Interviewer: A tyrosine on a loop of the target, a YCII-related domain-containing protein from Bacteroidota, meets both a tyrosine and a valine of an 83-residue minibinder.

The target is: MNKELKEQLLLFYQKCDSFKGKTVYIKEYISTHKDNFDRHFTTFSELKFKLNNFGVRLSGGRVFFMADEQMYEIGGDIIIAIKSKENNEFELMEKYSETVYRKSILKFE

The binder starts as: GIRIRVRFRIERRGRLVREIDREAVVPEEQGYVVFEIEVEGRRYPIPIVPRRSLNPDKPAEWPASHQPIPVVITITILARELR

Folding the sequences together gives this model.
Amino acid sequence: MNKELKEQLLLFYQKCDSFKGKTVYIKEYISTHKDNFDRHFTTFSELKFKLNNFGVRLSGGRVFFMADEQMYEIGGDIIIAIKSKENNEFELMEKYSETVYRKSILKFE
Amino acid sequence: GIRIRVRFRIERRGRLVREIDREAVVPEEQGYVVFEIEVEGRRYPIPIVPRRSLNPDKPAEWPASHQPIPVVITITILARELR
């Protein structure tokens, strides 16, 4: 992970900590292709919960968005891109392998 | 590894056409599994990244229970290419 991406992630993590108590809306896209998330072999899921806590585990780089009875986990050490949008919306791209990618779109309200 | 039970719901124009039940154990070091699902004579690779139930204060622990984590995937045949 390059230095610029690490810096962007640290800023994102600081913002996430300030979002405790807000509702997070999550769109999850899983694909076999890096560039074709809206075309072939993409699965889609949606989650909505109140963000009770946020954490980043240094061992393994895991990132956690937590509610009372559910959690969304992102592999922080395999993130290859992050994009911040207006209205507390963020896109993260994880690379699990050359043929498995996940895009997470998070919005905090 | 995480045990998952996946139900693939294959739909056409909002109607259920077929259900396929599959199971797998997702290796911890890999973090995903790919199922090949046949729909109308074609095979489609469907990657799944299971969501884990973890205590964030502890290293990743796969569920101790033998109960597979349920996952439901809907595949829609229609309107545009699904490939």

Designer: That tyrosine is target Y96. Every structure and binding effect here is predicted by computation, not measured.

Interviewer: Substitutions are always the binder's. Strand residue R80 has no lasting target contact. How does R80H change affinity?

Designer: It probably leaves it unchanged. The pose shifts, but histidine finds no steady partner either. R80 stays.

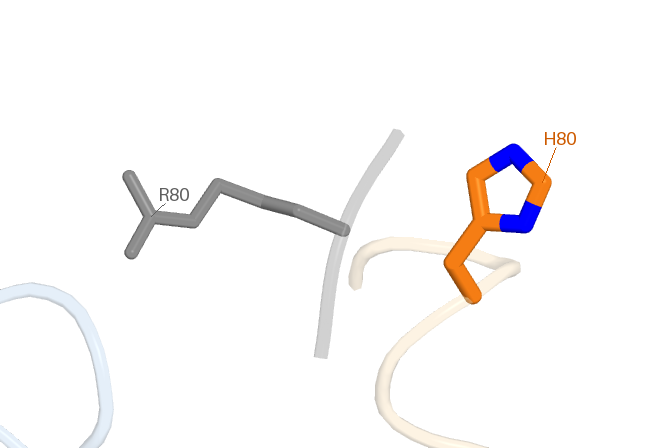
R80H, with the old binder overlaid on the new pose and no target residue nearby; close-ups show old side chains gray, new ones orange and target residues blue. Dashes in these pictures mark polar contacts in a single prediction; the text counts only contacts that most of the models share.

Interviewer: Loop residue Y32 rests against target Y96, S97 and V100, hydrogen-bonding to S97. Your verdict on Y32V?

Designer: Looser, by prediction, with no reliable pose. Valine is probably too short to replace the ring, so Y32 stays.

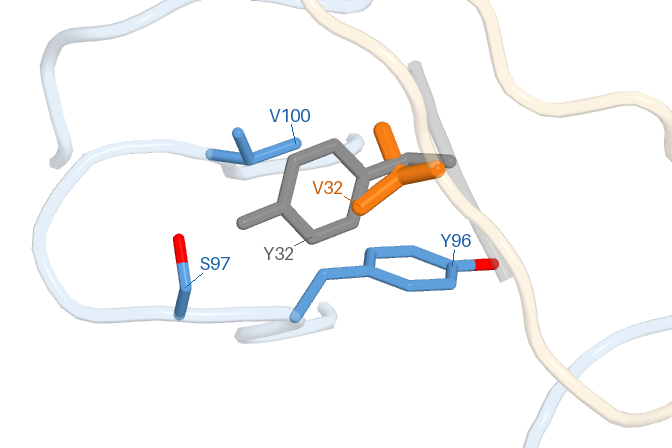
Y32V with target Y96, S97 and V100.

Interviewer: Next door, G31 grazes target Y96. Is G31F likely to strengthen binding?

Designer: Yes, likely by a lot, and it enters the working design. Phenylalanine lies against target R62 and Y96. The pose shifts: binder V49 reaches target R102, while binder Y32 loses its hydrogen bond and P45 leaves target F41. The gain may reflect that rearrangement more than the ring's own contacts.

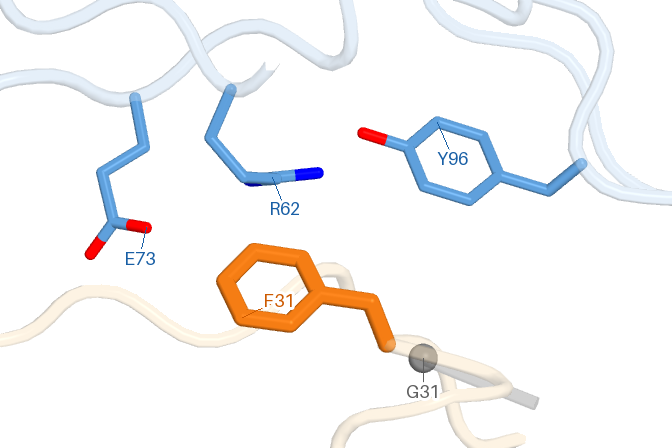
G31F with target R62, E73 and Y96.

Interviewer: Y32 still covers target Y96, S97 and V100, and strand residue P63 touches target F64. Does Y32R/P63A reinforce the interaction?

Designer: No, it is likely badly undermined, with no dependable pose. Replacing the ring with a charge is a plausible cause, though the substitutions can't be separated. Both are dropped.

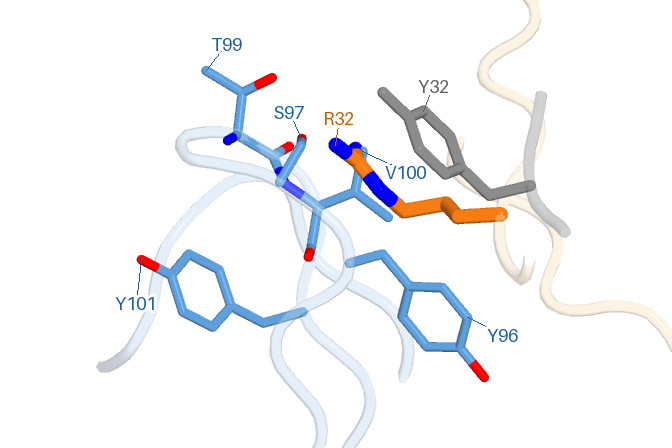
Y32R, overlaid on the earlier pose, with target Y96, S97, T99, V100 and Y101.

Interviewer: Loop residue V49 nestles among target I30, Y96 and R102. Does the V49R variant lose affinity?

Designer: Yes, the predicted loss is large and the pose uncertain. A long cation probably fits poorly in a greasy spot beside a target arginine. V49 stays.

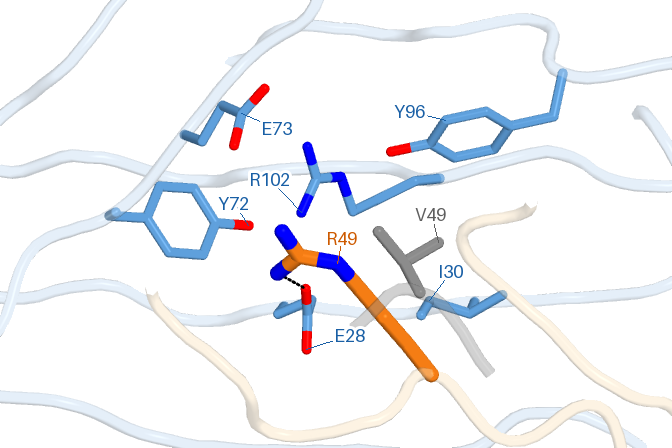
V49R with target E28, I30, Y72, E73, Y96 and R102.

Interviewer: Strand residue E36 has no steady target partner. How does E36P change affinity?

Designer: It probably raises it, so we keep it. Proline has no partner either, but the pose moves. Binder P47 gains a backbone hydrogen bond to target T43 and leaves V100, while binder N55 touches target E69 and K58 forms a salt bridge with it. The effect seems indirect, perhaps through backbone shape.

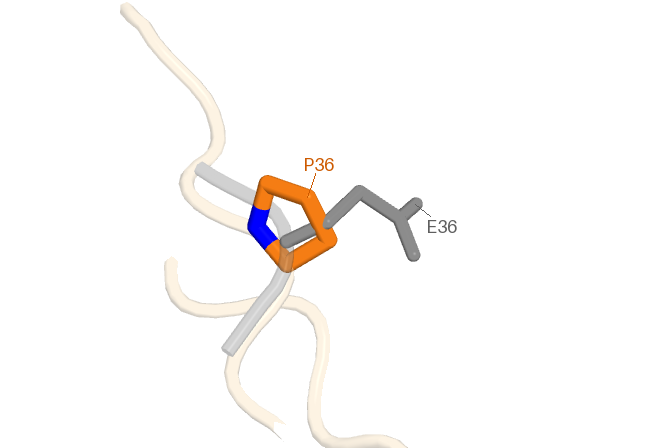
E36P, with no target residue close enough to draw.

Interviewer: Besides that bond, strand residue P47 contacts target I30, S31 and T32. P47T: tighter, looser or the same?

Designer: Much looser in the prediction, without a trustworthy pose. Proline's rigid, nonpolar ring may both fit this patch and position the backbone. P47 stays.

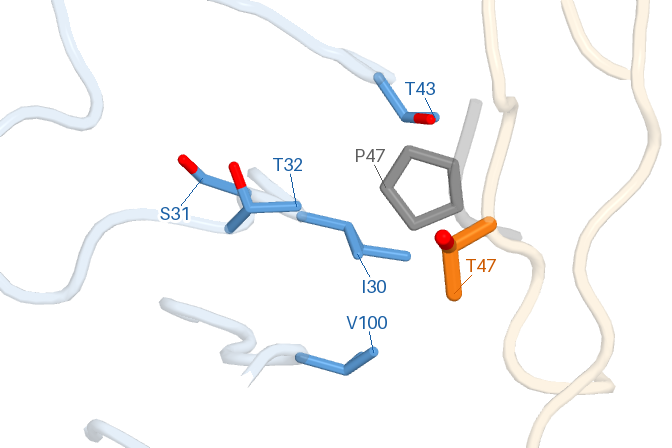
P47T with target I30, S31, T32, T43 and V100.

Interviewer: P63 now brushes target S45, and loop residue Q67 brushes target R39. Is P63R/Q67N likely to strengthen binding?

Designer: Yes, likely greatly, and both join the working design. R63 still only skims target S45, N67 skims target R39, H40 and T42, and binder I69 gains contact with R39. Such light contacts don't explain the gain, and neither substitution can take sole credit.

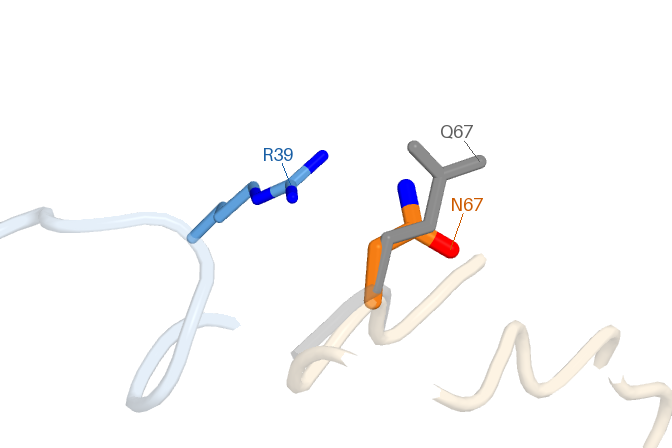
Q67N with target R39.

Interviewer: Loop residue Q30 has no regular contact, while F31 leans on target R62 and Y96. Does Q30L/F31G reinforce the interaction?

Designer: No, it is likely left as is, and the pair isn't adopted. Both new residues just graze target Y96. Either leucine compensates or the ring is dispensable by now.

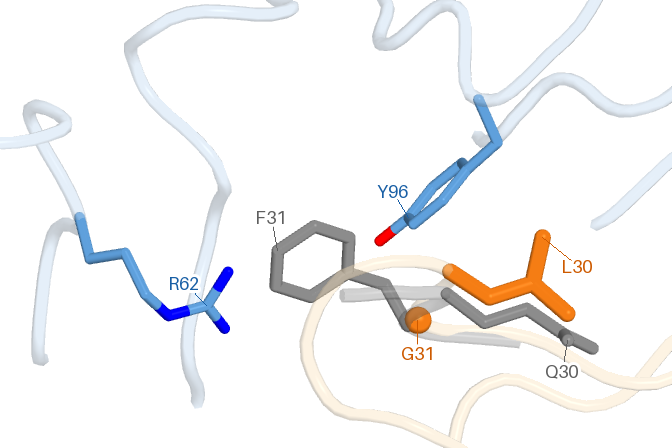
F31G and Q30L with target R62 and Y96.

Interviewer: Strand residue A64 lightly touches target T43, F44 and S45. Does A64L lose affinity?

Designer: Yes, heavily, the prediction says. Leucine presses against target T43 and S45, but binder L54 leaves target M66, and binder N55 loses a hydrogen bond to target E69. The bulk may pry that loop away. A64 stays.

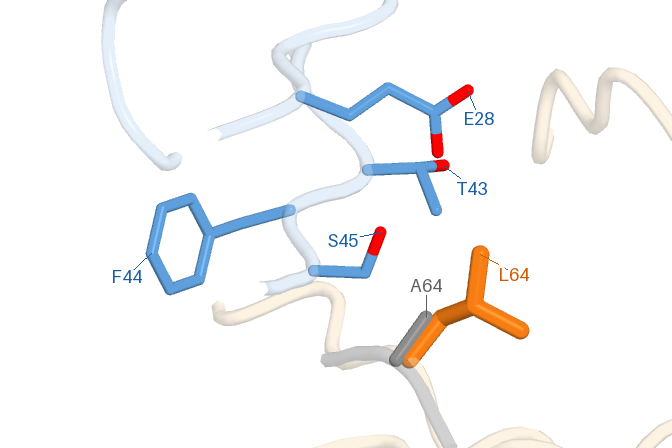
A64L with target E28, T43, F44 and S45.

Interviewer: In that loop, R51 makes a salt bridge to target E28, hydrogen-bonds to S45 and lies against Y72. L54 contacts target M66, E69, Q70 and M71, bonding backbone to backbone with E69. How does R51L/L54A change affinity?

Designer: It probably lowers it sharply, so both are discarded. L51 merely brushes target M71 and Y72, A54 touches only E69, and binder N55 lets go of E69. Lost charge pairing and lost hydrophobic bulk could each contribute.

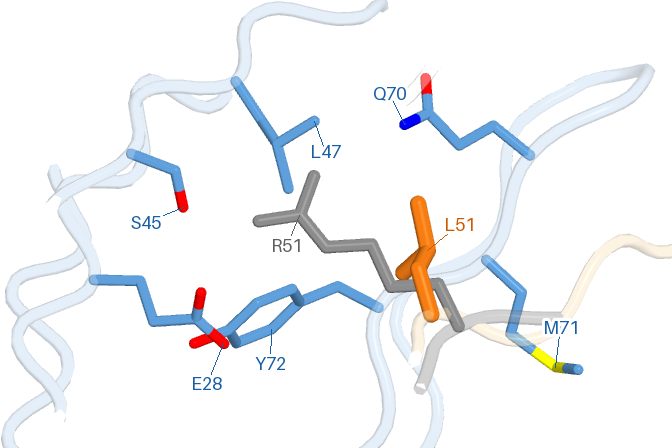
R51L with target E28, S45, L47, Q70, M71 and Y72.

Interviewer: Y32 currently touches target Y96 and V100 and again hydrogen-bonds to S97. Your verdict on Y32F?

Designer: The same, by prediction. Phenylalanine keeps both packing contacts without the bond, suggesting that the ring matters more than the hydroxyl. The working design retains Y32.

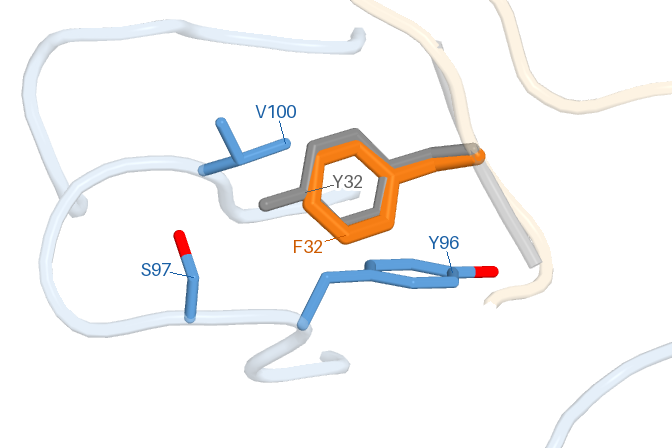
Y32F with target Y96, S97 and V100.

Interviewer: Back to R51, with its links to target E28, S45 and Y72. Is R51V likely to strengthen binding?

Designer: No, it probably weakens it greatly. Valine holds no steady contact, and binder L54 and N55 slip from target M66 and E69 respectively. Arginine's reach and charge seem to anchor the whole loop, so it stays.

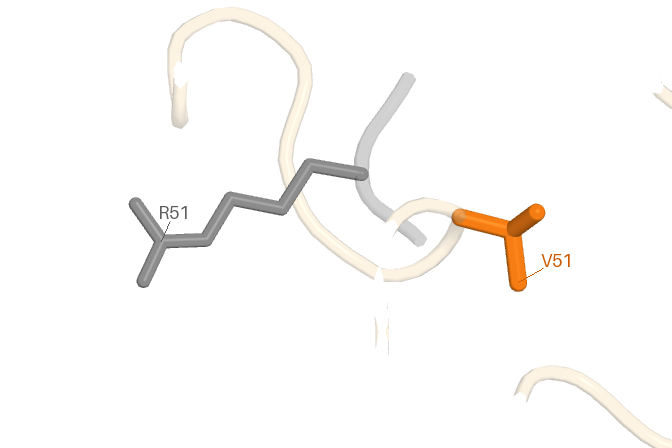
R51V, with the old binder overlaid on the new pose and no target residue nearby.

Interviewer: Nearby, R52 touches target M71 and forms a salt bridge with E73, while N55 hydrogen-bonds to target E69. Does R52I/N55Q reinforce the interaction?

Designer: No, it is likely severely undermined. I52 keeps only target M71, and Q55 moves to Q70. The shifted pose adds contacts with target F41 and V100, but costs binder K58 its salt bridge and binder H66 its bonds to the backbone of target H40 and T42. The lost polar links probably outweigh the new packing. Neither substitution is kept.

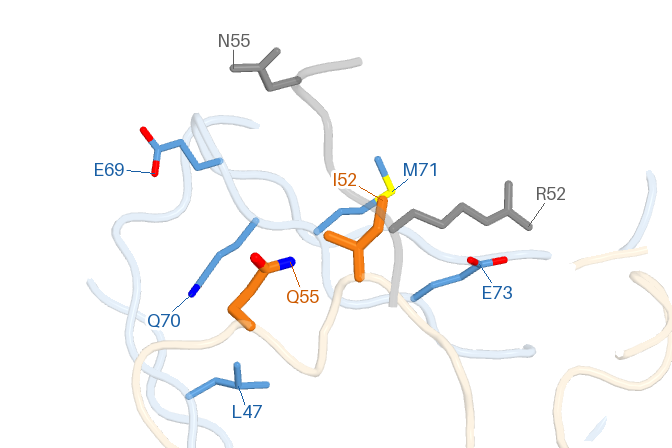
R52I and N55Q with target L47, E69, Q70, M71 and E73.

Interviewer: F31 still meets target R62 and Y96. Does F31A lose affinity?

Designer: No, predicted affinity is preserved, though alanine touches only Y96. Despite the earlier gain, the ring appears unnecessary in this version of the binder. F31 remains by default.

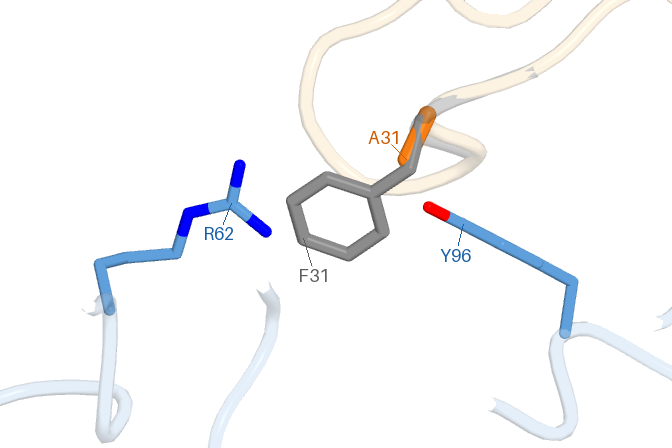
F31A with target R62 and Y96.

Interviewer: N67 sits lightly against target R39, H40 and T42. How does N67E change affinity?

Designer: It probably lowers it a great deal. E67 makes backbone hydrogen bonds with target F41 and T42, but binder L54, H66 and I69 lose packing against target M66, T42 and R39 respectively. The longer, charged side chain may displace its neighbors, even with an opposite charge nearby. N67 stays.

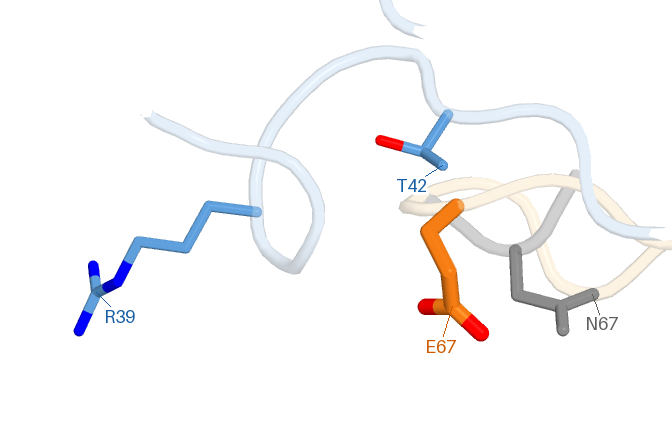
N67E with target R39 and T42.

Interviewer: And N67S, starting from those same light contacts: tighter, looser or the same?

Designer: Predicted to be the same, so N67 remains. Serine rests against target R39 and bonds with it backbone to backbone. A small, neutral polar residue seems sufficient.

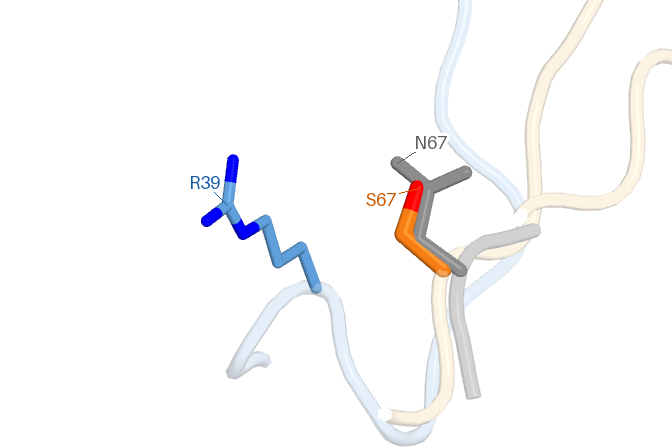
N67S with target R39.

Interviewer: Y32 engages target Y96, S97 and V100, and strand residue I46 grazes target T43. Is Y32V/I46R likely to strengthen binding?

Designer: No, it probably weakens it drastically, leaving no credible pose. Y32V was already unfavorable alone, so the share of I46R is unclear. Neither is carried forward.

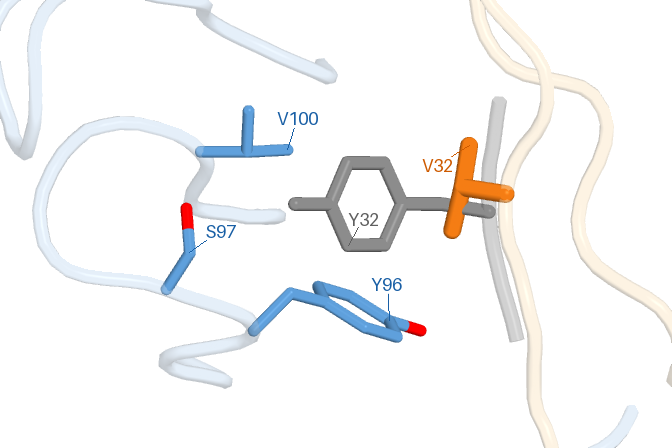
Y32V, overlaid on the earlier pose, with target Y96, S97 and V100.

Interviewer: On the strands, R63 skims target S45 and I75 skims target T43. Does R63P/I75A reinforce the interaction?

Designer: No, it is likely strongly undermined, and both are rejected. P63 still brushes target S45, A75 has no steady contact, and binder L54 and I69 lose target M66 and H40 respectively. Proline may distort its strand, or alanine may loosen the fold.

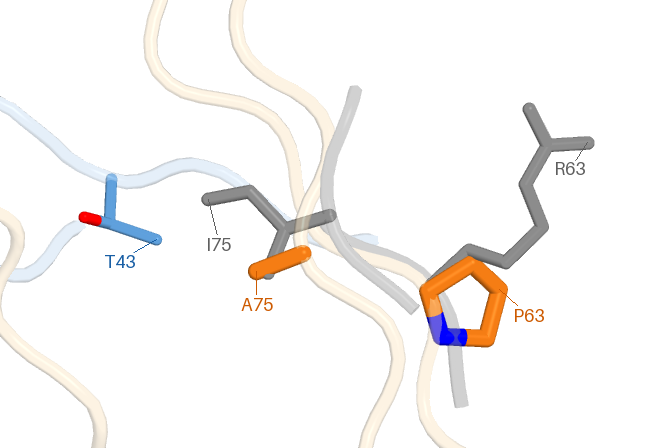
R63P and I75A with target T43.

Interviewer: Which design comes out best overall?

Designer: The one carrying G31F/E36P/P63R/Q67N, predicted to bind far better than the start, with a confidently modelled interface: GIRIRVRFRIERRGRLVREIDREAVVPEEQFYVVFPIEVEGRRYPIPIVPRRSLNPDKPAEWRASHNPIPVVITITILARELR

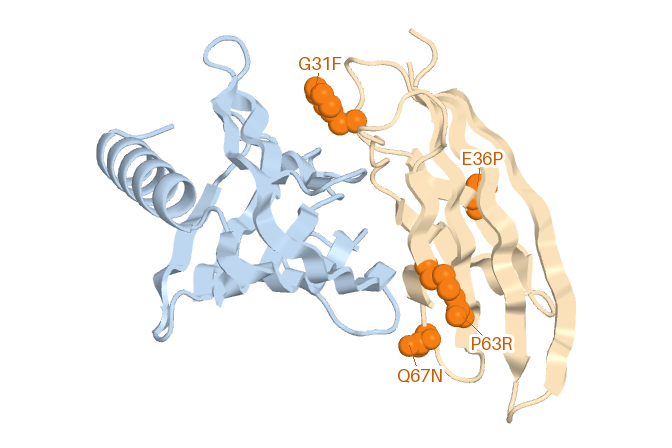
The final complex, with the target pale blue, the binder pale orange and side chains that differ from the start as orange spheres.

Interviewer: What does this target want from a binder?

Designer: The predictions favor an aromatic ring at binder position 32 against target Y96 and V100, with proline at 47 and compact, nonpolar valine at 49 over target I30. They favor arginine at 51, paired with target E28. Binder R52 pairs with target E73, L54 covers M66 and M71, and N55 bonds to E69, though these three are changed only in pairs. Binder S65 and H66 add hydrogen bonds to the backbone around target H40 to F44.

The favored background has proline at binder 36, and arginine at 63 together with a small, neutral residue at 67, while 31 ends up tolerant. The predictions argue against losing the ring at 32, threonine at 47, arginine at 49, a short hydrophobe at 51, bulk at 64 and glutamate at 67. Those last two show that a new contact can cost better ones elsewhere.